The target is an OspC family protein, an effector that Shigella delivers through its type III secretion system. Its sequence, which may cover just one domain, is: NNKVTDKKMAHQALAYSLGNKKADIALYLLSKFNFTKQDVAEMEKMKNNRYCNLYDVEYLLSEDGANYKVLEYFINNGLVDVNKRFQKANSGDTMLDNAMKSKDSKTIDFLLKNGAVSGKRFGR

The site combines an acidic loop, carrying E63 and D64, with a stretch of helix and loop running from M100 to I108 that includes the lysines K101 and K103. The binder is an antibody Fv, with VH and VL each numbered sequentially from its first residue.

The starting design is: VH: QVQLVESGGGVVQPGRSLRLSCASSGFTFSNYHMHWVRQPPGKGLEWVAFISKSGENKYYSDSVKGRFTISRDNSKNTVYLQMNSLRAEDTALYYCARDSPYLSVTSVMDYWGQGTLVTVSS VL: EIVLTQSPSSLSASVQDRVTITCRASQVGNNEVAWFQQKPGKAPKLLIYAADTLHSGVPSRFRGSGSGTDFTLTISSLQPEDFATYYCQQDSYKTSTFGGGTKVDIK

The predicted pose of the binder on its target:
Amino acid sequence: NNKVTDKKMAHQALAYSLGNKKADIALYLLSKFNFTKQDVAEMEKMKNNRYCNLYDVEYLLSEDGANYKVLEYFINNGLVDVNKRFQKANSGDTMLDNAMKSKDSKTIDFLLKNGAVSGKRFGR
Amino acid sequence: QVQLVESGGGVVQPGRSLRLSCASSGFTFSNYHMHWVRQPPGKGLEWVAFISKSGENKYYSDSVKGRFTISRDNSKNTVYLQMNSLRAEDTALYYCARDSPYLSVTSVMDYWGQGTLVTVSS
Amino acid sequence: EIVLTQSPSSLSASVQDRVTITCRASQVGNNEVAWFQQKPGKAPKLLIYAADTLHSGVPSRFRGSGSGTDFTLTISSLQPEDFATYYCQQDSYKTSTFGGGTKVDIK
């Protein structure tokens, strides 16, 4: 029970760090806790966090102001599907769509190298 | 309630500099990308510059690249355009426009200011 | 870089006419054309974004359509307040461009 509570607190802390653009805190949490793809899936289901209630984790990783090293960590460690379509804010879009919206050429190039496509390609 | 108010325009000689400001109110400025768009008297709209809401991504039209710099101060709810090495062809009414990141993948300039006039003549 | 060509550059029409304005991109883009209305002495006003999505508060007589390189703004029944200049606009990854404009005058 304490283990489950600690993990839920870690999910909350990571979500707030992503939403508040606190890259140093996000990177610290990633180094301290062994987050897996399952942890990201649990974060996507959280209802008691204002960021995850409104935004997919993938949205927070890719919107303007997000830290490139944090996104790179999630992609390189297989924590998210690069082509996950958002289910919350900007539903149907992908991380590539977010990067294009903010004209973030570095993130666009990285995502394309990792097989990213626009949400338009999946149909709406 | 949404307001965008441009200022800093005036009459200057070629080669001189001006700094335009666009003060905002009635919305959360730090959530919006910002553009400068100009319109020479009697002519059409010409996009000038873009700055993302974080300030990290900045782009310019080829006609101003290297001479103009866009910047923003989210604590002051203001976007700026530093215009150096001004030329006669820079004469125009300069608008700032906000761009909603929540409506579309690309620019959605959903609210514009009234503009500030820049006249470059000898 | 995408160049937008609007046609016609001007037109004359009567109240209740159907008006069609076209915007052609020099290369295939992302179907995110926006349309703006500008009256003399006023700032432009957004009408349509994402090619066919009507902006909040804009009358339903305005309609956007098109894809690829060819986009159209249609006014189904022209009203006196619709006499203005209309611009299309599109983005690339880094830059934005406007069409040359279409002036709609009273016949």

All structures and binding effects here are computed predictions, not experimental measurements. Each variant is made from, and compared with, the best design so far, called the working design.

## Variant 1: VH position 52

Q: VH S52, in CDR-H2, hydrogen-bonds to target D64. Would VH S52->H be predicted to bind less well than the working design?

A: Yes, less well, so serine stays. The variant has no reliable modelled pose. Several CDR-H2 residues gather around D64, and a histidine ring is probably too bulky to replace a small hydroxyl there.

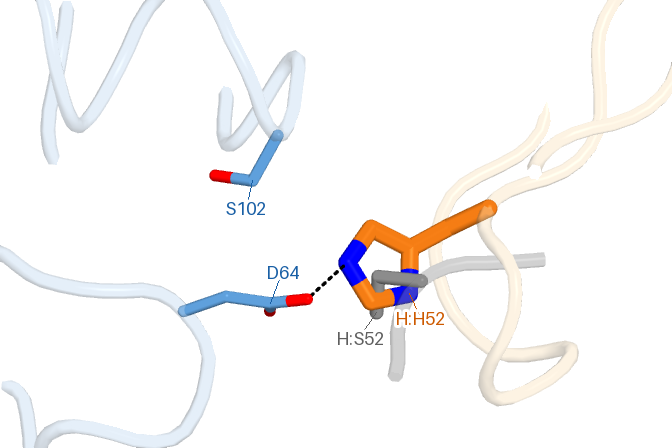
VH S52->H near target D64 and S102, with the old side chain in gray, the new one in orange and target residues in blue. Dashes in these pictures mark polar contacts in a single prediction; the description keeps to bonds found in a majority of the models.

## Variant 2: VL position 93

Q: VL Y93, in CDR-L3, rests against target M100. True or false: VL Y93->D makes the predicted binding weaker.

A: True, it weakens, and tyrosine is kept. The new contacts are uncertain, but a short, charged aspartate is likely a poor substitute for an aromatic ring beside a nonpolar methionine.

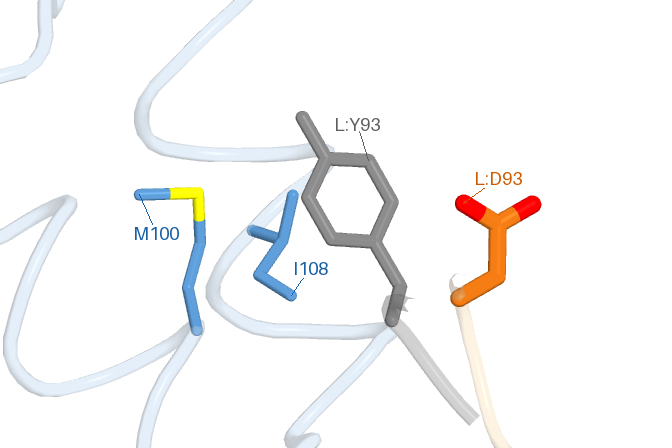
VL Y93->D with target M100 and I108.

## Variant 3: VL position 91

Q: VL D91, also in CDR-L3, forms a salt bridge with target K103. Would VL D91->S hurt the modelled grip on the target?

A: Yes, binding is predicted to weaken, and the mutation is dropped. No dependable pose emerges. Serine can hydrogen-bond but cannot balance the lysine's positive charge, which plausibly explains the loss.

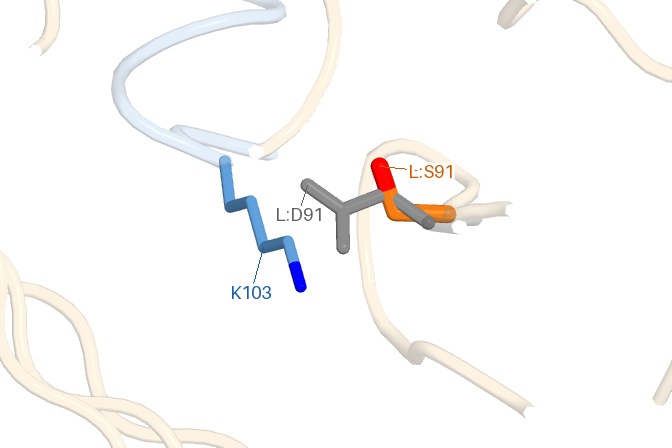
VL D91->S beside target K103.

## Variant 4: VH position 54

Q: VH S54 sits against target D64 and hydrogen-bonds to it through both backbone and side chain. Can VH S54->N out-bind the working design in the prediction?

A: No, it falls short, and serine remains. Its placement on the target is unclear. Asparagine is polar too, but its longer side chain may not fit the close geometry that lets serine's backbone and hydroxyl hold the same aspartate.

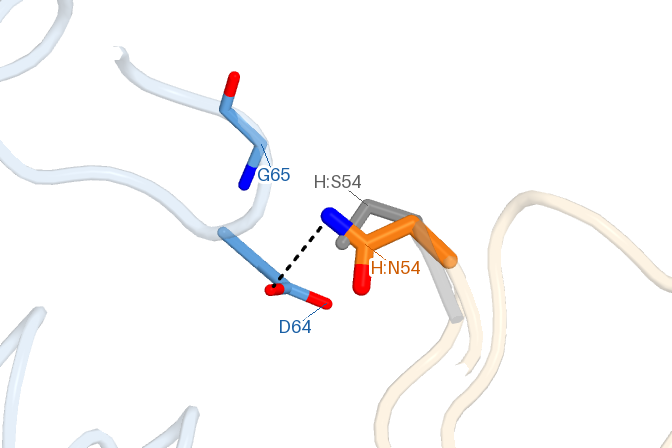
VH S54->N near target D64 and G65.

## Variant 5: VL position 94

Q: VL K94, in CDR-L3, only grazes target K103 and S105. Is VL K94->F a predicted upgrade?

A: Yes, an upgrade, and it becomes the working design. F94 packs against target K103, S105 and I108. The ring probably helps by covering the isoleucine and the hydrocarbon stem of K103, while removing a positive charge near that lysine.

The rest of the interface shifts too. VH V105 gains contact with target K101, and VH E56 comes close to the like-charged target D64. VH F50 loses touch with target S102, and backbone hydrogen bonds disappear from VH S104 to target K101 and from VL S92 to target K103.

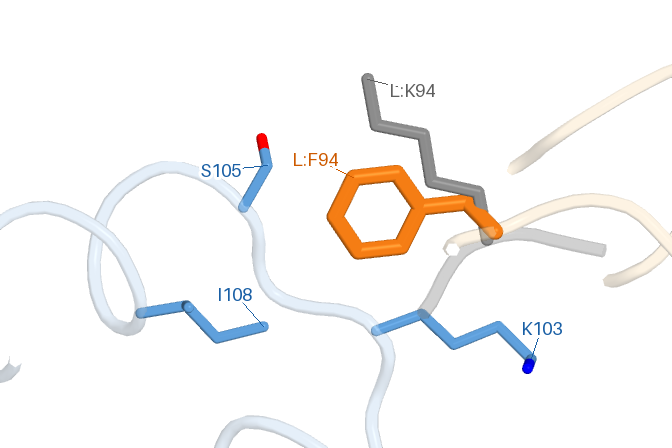
VL K94->F with target K103, S105 and I108.

## Variant 6: VH positions 50 and 104

Q: VH F50, in CDR-H2, lies against target K103, while VH S104, in CDR-H3, has only slight contact with target K101. Would VH F50->L + VH S104->K be expected to bind less well?

A: Yes, far less well, and neither mutation is kept. Without a trustworthy pose, the causes are guesses. Leucine lacks the flat face that phenylalanine offers K103, and the new lysine could be repelled by K101. Either or both may be responsible.

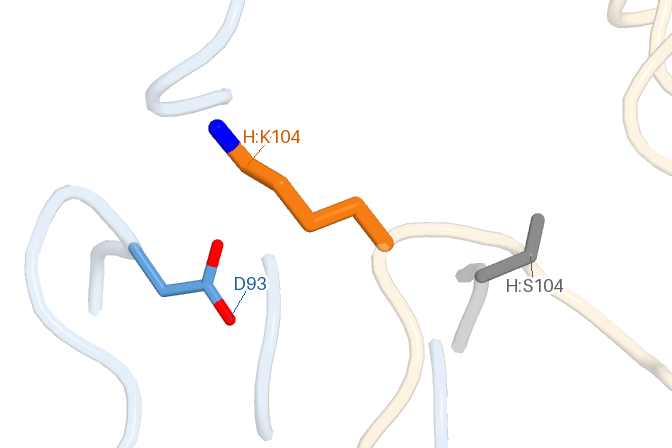
VH S104->K near target D93, with the variant laid onto the earlier design's pose.

## Variant 7: VH position 56

Q: VH E56, in CDR-H2, holds a negative charge near the equally negative target D64. True or false: VH E56->D weakens the computed binding.

A: False; it barely shifts, and the working design keeps E56. The aspartate also lies close to D64, so shortening the side chain apparently leaves the repulsion much as it is.

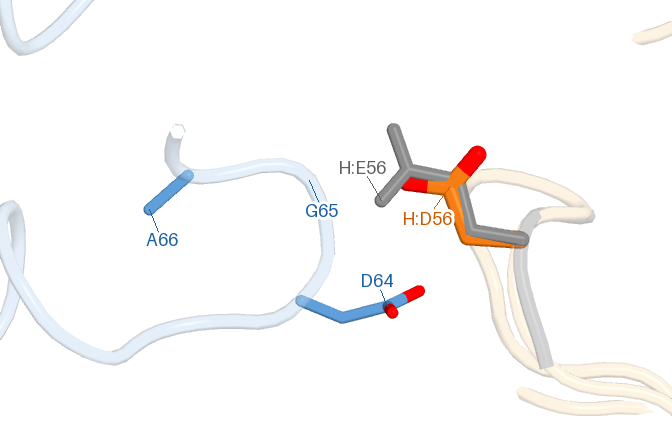
VH E56->D near target D64, G65 and A66.

## Variant 8: VL position 94

Q: VL F94 covers target K103, S105 and I108. Would VL F94->A hurt the predicted grip?

A: Yes, severely, so phenylalanine stays. The alanine variant cannot be placed with confidence. If removing the lysine's charge were all that mattered in variant 5, alanine should serve too. Its poor showing suggests that the ring's packing matters in itself.

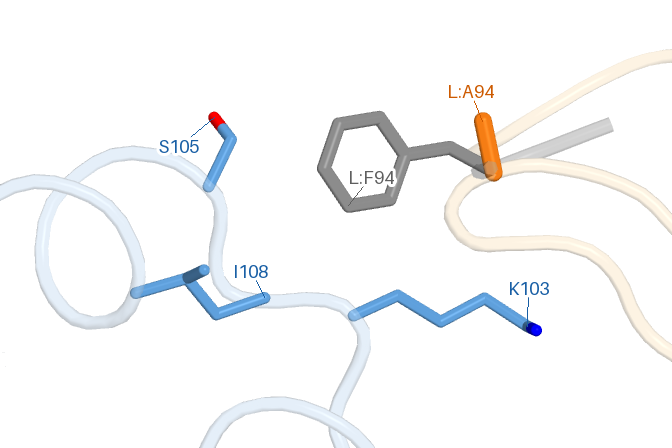
VL F94->A with target K103, S105 and I108.

## Variant 9: VH positions 50 and 55

Q: VH F50 contacts target K103, and VH G55 just brushes target D64. Can VH F50->Q + VH G55->N out-bind the working design, as modelled?

A: No, it falls far short and is set aside, with no clear pose. Glutamine gives up the aromatic surface, and replacing glycine may strain the CDR-H2 turn around D64. This pair cannot tell those effects apart.

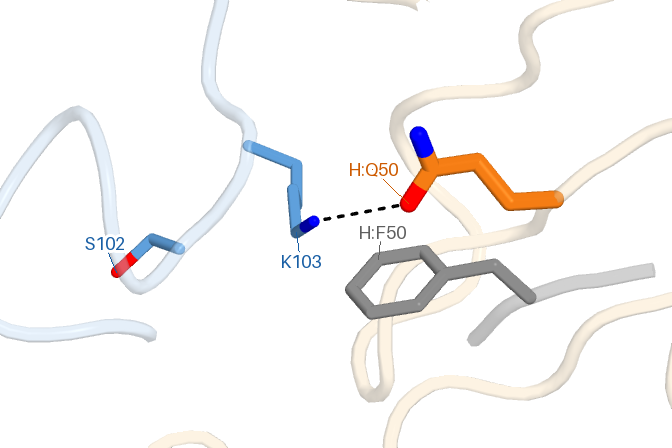
VH F50->Q beside target S102 and K103.

## Variant 10: VH position 59

Q: VH Y59, in CDR-H2, leans on target K103 and hydrogen-bonds to its backbone. Is VH Y59->W a predicted upgrade?

A: Yes, and it joins VL F94 in the working design. W59 keeps both interactions with K103 and also reaches target S105, while VH F50 regains contact with target S102. Tryptophan likely suits this spot because its ring NH can donate a hydrogen bond, as tyrosine's hydroxyl does, while its larger face covers more surface.

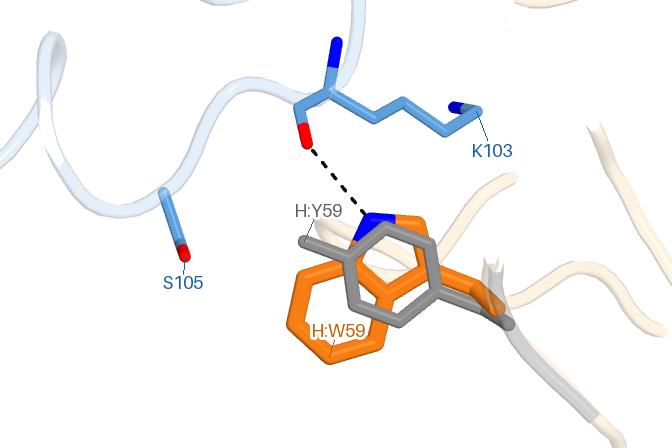
VH Y59->W with target K103 and S105.

## Variant 11: VH positions 53 and 59

Q: VH K53 forms a salt bridge with target E63, touches target D64 and bonds to it through the backbone. VH W59 lies on target K103 and S105, hydrogen-bonding to the K103 backbone. Would VH K53->F + VH W59->L be predicted to bind less well?

A: Yes, much less well, and both mutations are discarded. The modelled pose is unreliable. Phenylalanine cannot pair with E63, and leucine has neither a ring nor a side-chain donor for K103. Both losses could matter, but their shares are unknown.

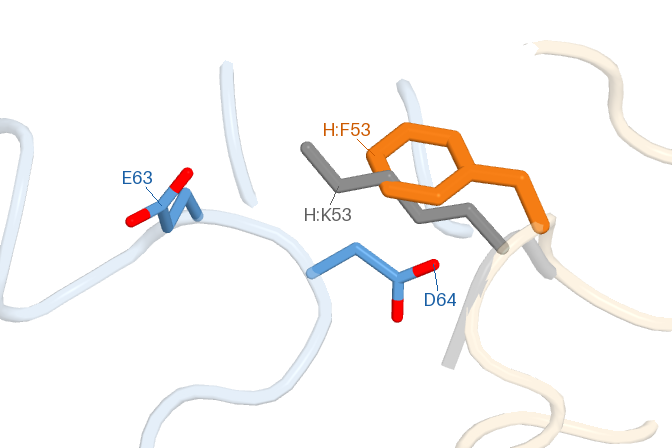
VH K53->F near target E63 and D64.

## Variant 12: VH position 50 and VL position 93

Q: VH F50 packs against target S102 and K103, while VL Y93 now makes only glancing contact with K103. True or false: VH F50->S + VL Y93->Q weakens the expected binding.

A: True, by a wide margin, so both aromatic residues stay. No convincing pose is found. Serine could leave a gap where F50 sits, though the loss of Y93 may contribute as well.

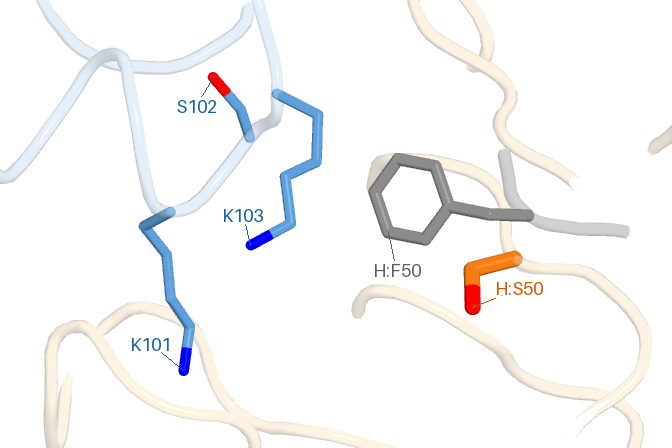
VH F50->S with target K101, S102 and K103.

## Variant 13: VH positions 56 and 105

Q: VH E56 still sits near the like charge of target D64, and VH V105, in CDR-H3, rests on target M100 and K101. Would VH E56->S + VH V105->G hurt the predicted grip?

A: No, it improves it greatly, and both mutations enter the working design. S56 is neutral and hardly touches D64. G105 makes a backbone hydrogen bond to target K101, as does VH L103. The backbone of VH P101 bonds to target N90, and VH T106 now packs against M100.

Serine plausibly relieves the repulsion that aspartate preserves in variant 7, and glycine may let CDR-H3 settle closer to the target. Neither mutation is tested alone, so the credit belongs to the pair.

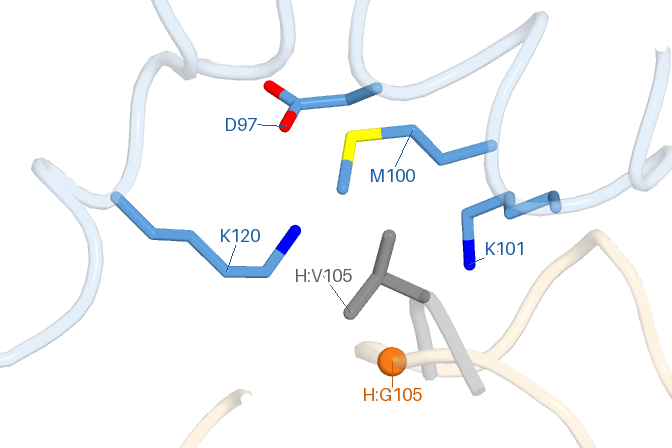
VH V105->G with target D97, M100, K101 and K120.

## Variant 14: VH position 50

Q: VH F50 still lies against target S102 and K103. Can VH F50->Q, on its own, out-bind the working design in the prediction?

A: No, it falls short, and F50 is retained. Q50 hydrogen-bonds to K103 and VH S52 gains contact with S102, but VH N57 loses its hydrogen bond to the S102 backbone. The new polar contact apparently does not repay the lost ring packing. That fits the earlier paired variants with leucine, glutamine or serine here, all of which also fare worse.

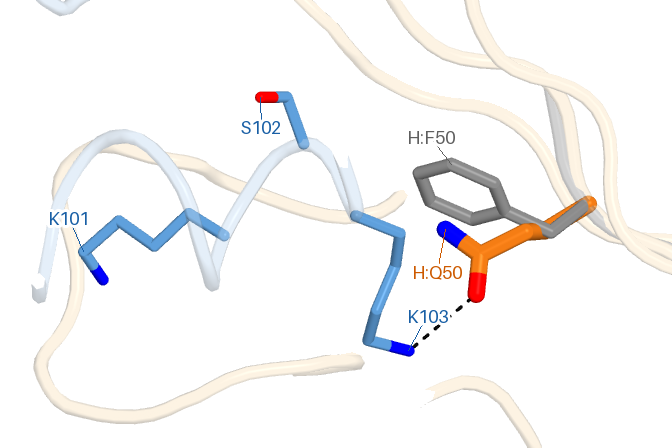
VH F50->Q with target K101, S102 and K103.

The best design overall is variant 13, which carries VH E56->S + VH Y59->W + VH V105->G + VL K94->F. It has a confidently modelled interface and is predicted to bind far better than the starting design.

Its sequence is: VH: QVQLVESGGGVVQPGRSLRLSCASSGFTFSNYHMHWVRQPPGKGLEWVAFISKSGSNKWYSDSVKGRFTISRDNSKNTVYLQMNSLRAEDTALYYCARDSPYLSGTSVMDYWGQGTLVTVSS VL: EIVLTQSPSSLSASVQDRVTITCRASQVGNNEVAWFQQKPGKAPKLLIYAADTLHSGVPSRFRGSGSGTDFTLTISSLQPEDFATYYCQQDSYFTSTFGGGTKVDIK

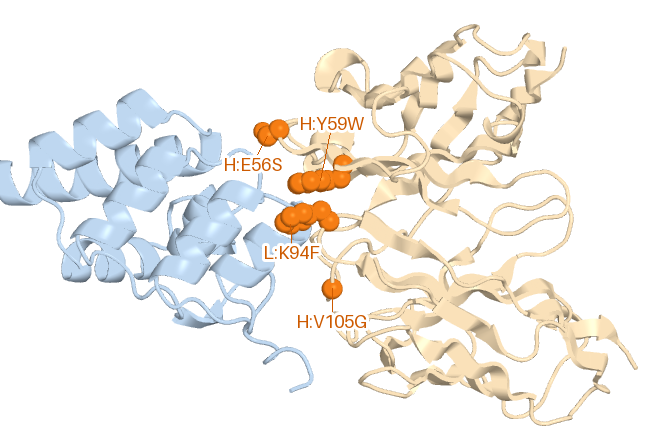
The whole final complex, with the target in pale blue, the binder in pale orange and the side chains that differ from the start as orange spheres.

So what does this target want from a binder? At its acidic loop, the predictions favor compact hydrogen-bond donors around D64, supplied by VH S52, S54 and N57, and a positive partner for E63, supplied by VH K53. Larger residues at VH 52 or 54 fare worse. A neutral serine at VH 56 appears preferable to an acid, though it is tested only in a pair.

Around target K103, the predictions favor a negative charge at VL 91 and aromatic rings at VH 50, VH 59 and VL 94. Tryptophan at VH 59 combines broad packing with a bond to the target backbone, and phenylalanine at VL 94 extends the contact to target I108. Along target M100 and K101, the best model uses a close-fitting CDR-H3, with glycine at VH 105, backbone hydrogen bonds to K101 and packing from VH T106.

The changes to avoid, by these predictions, are crowding D64, removing the charge that pairs with K103, putting an acid at VL 93, and trading the rings around K103 for smaller or polar side chains.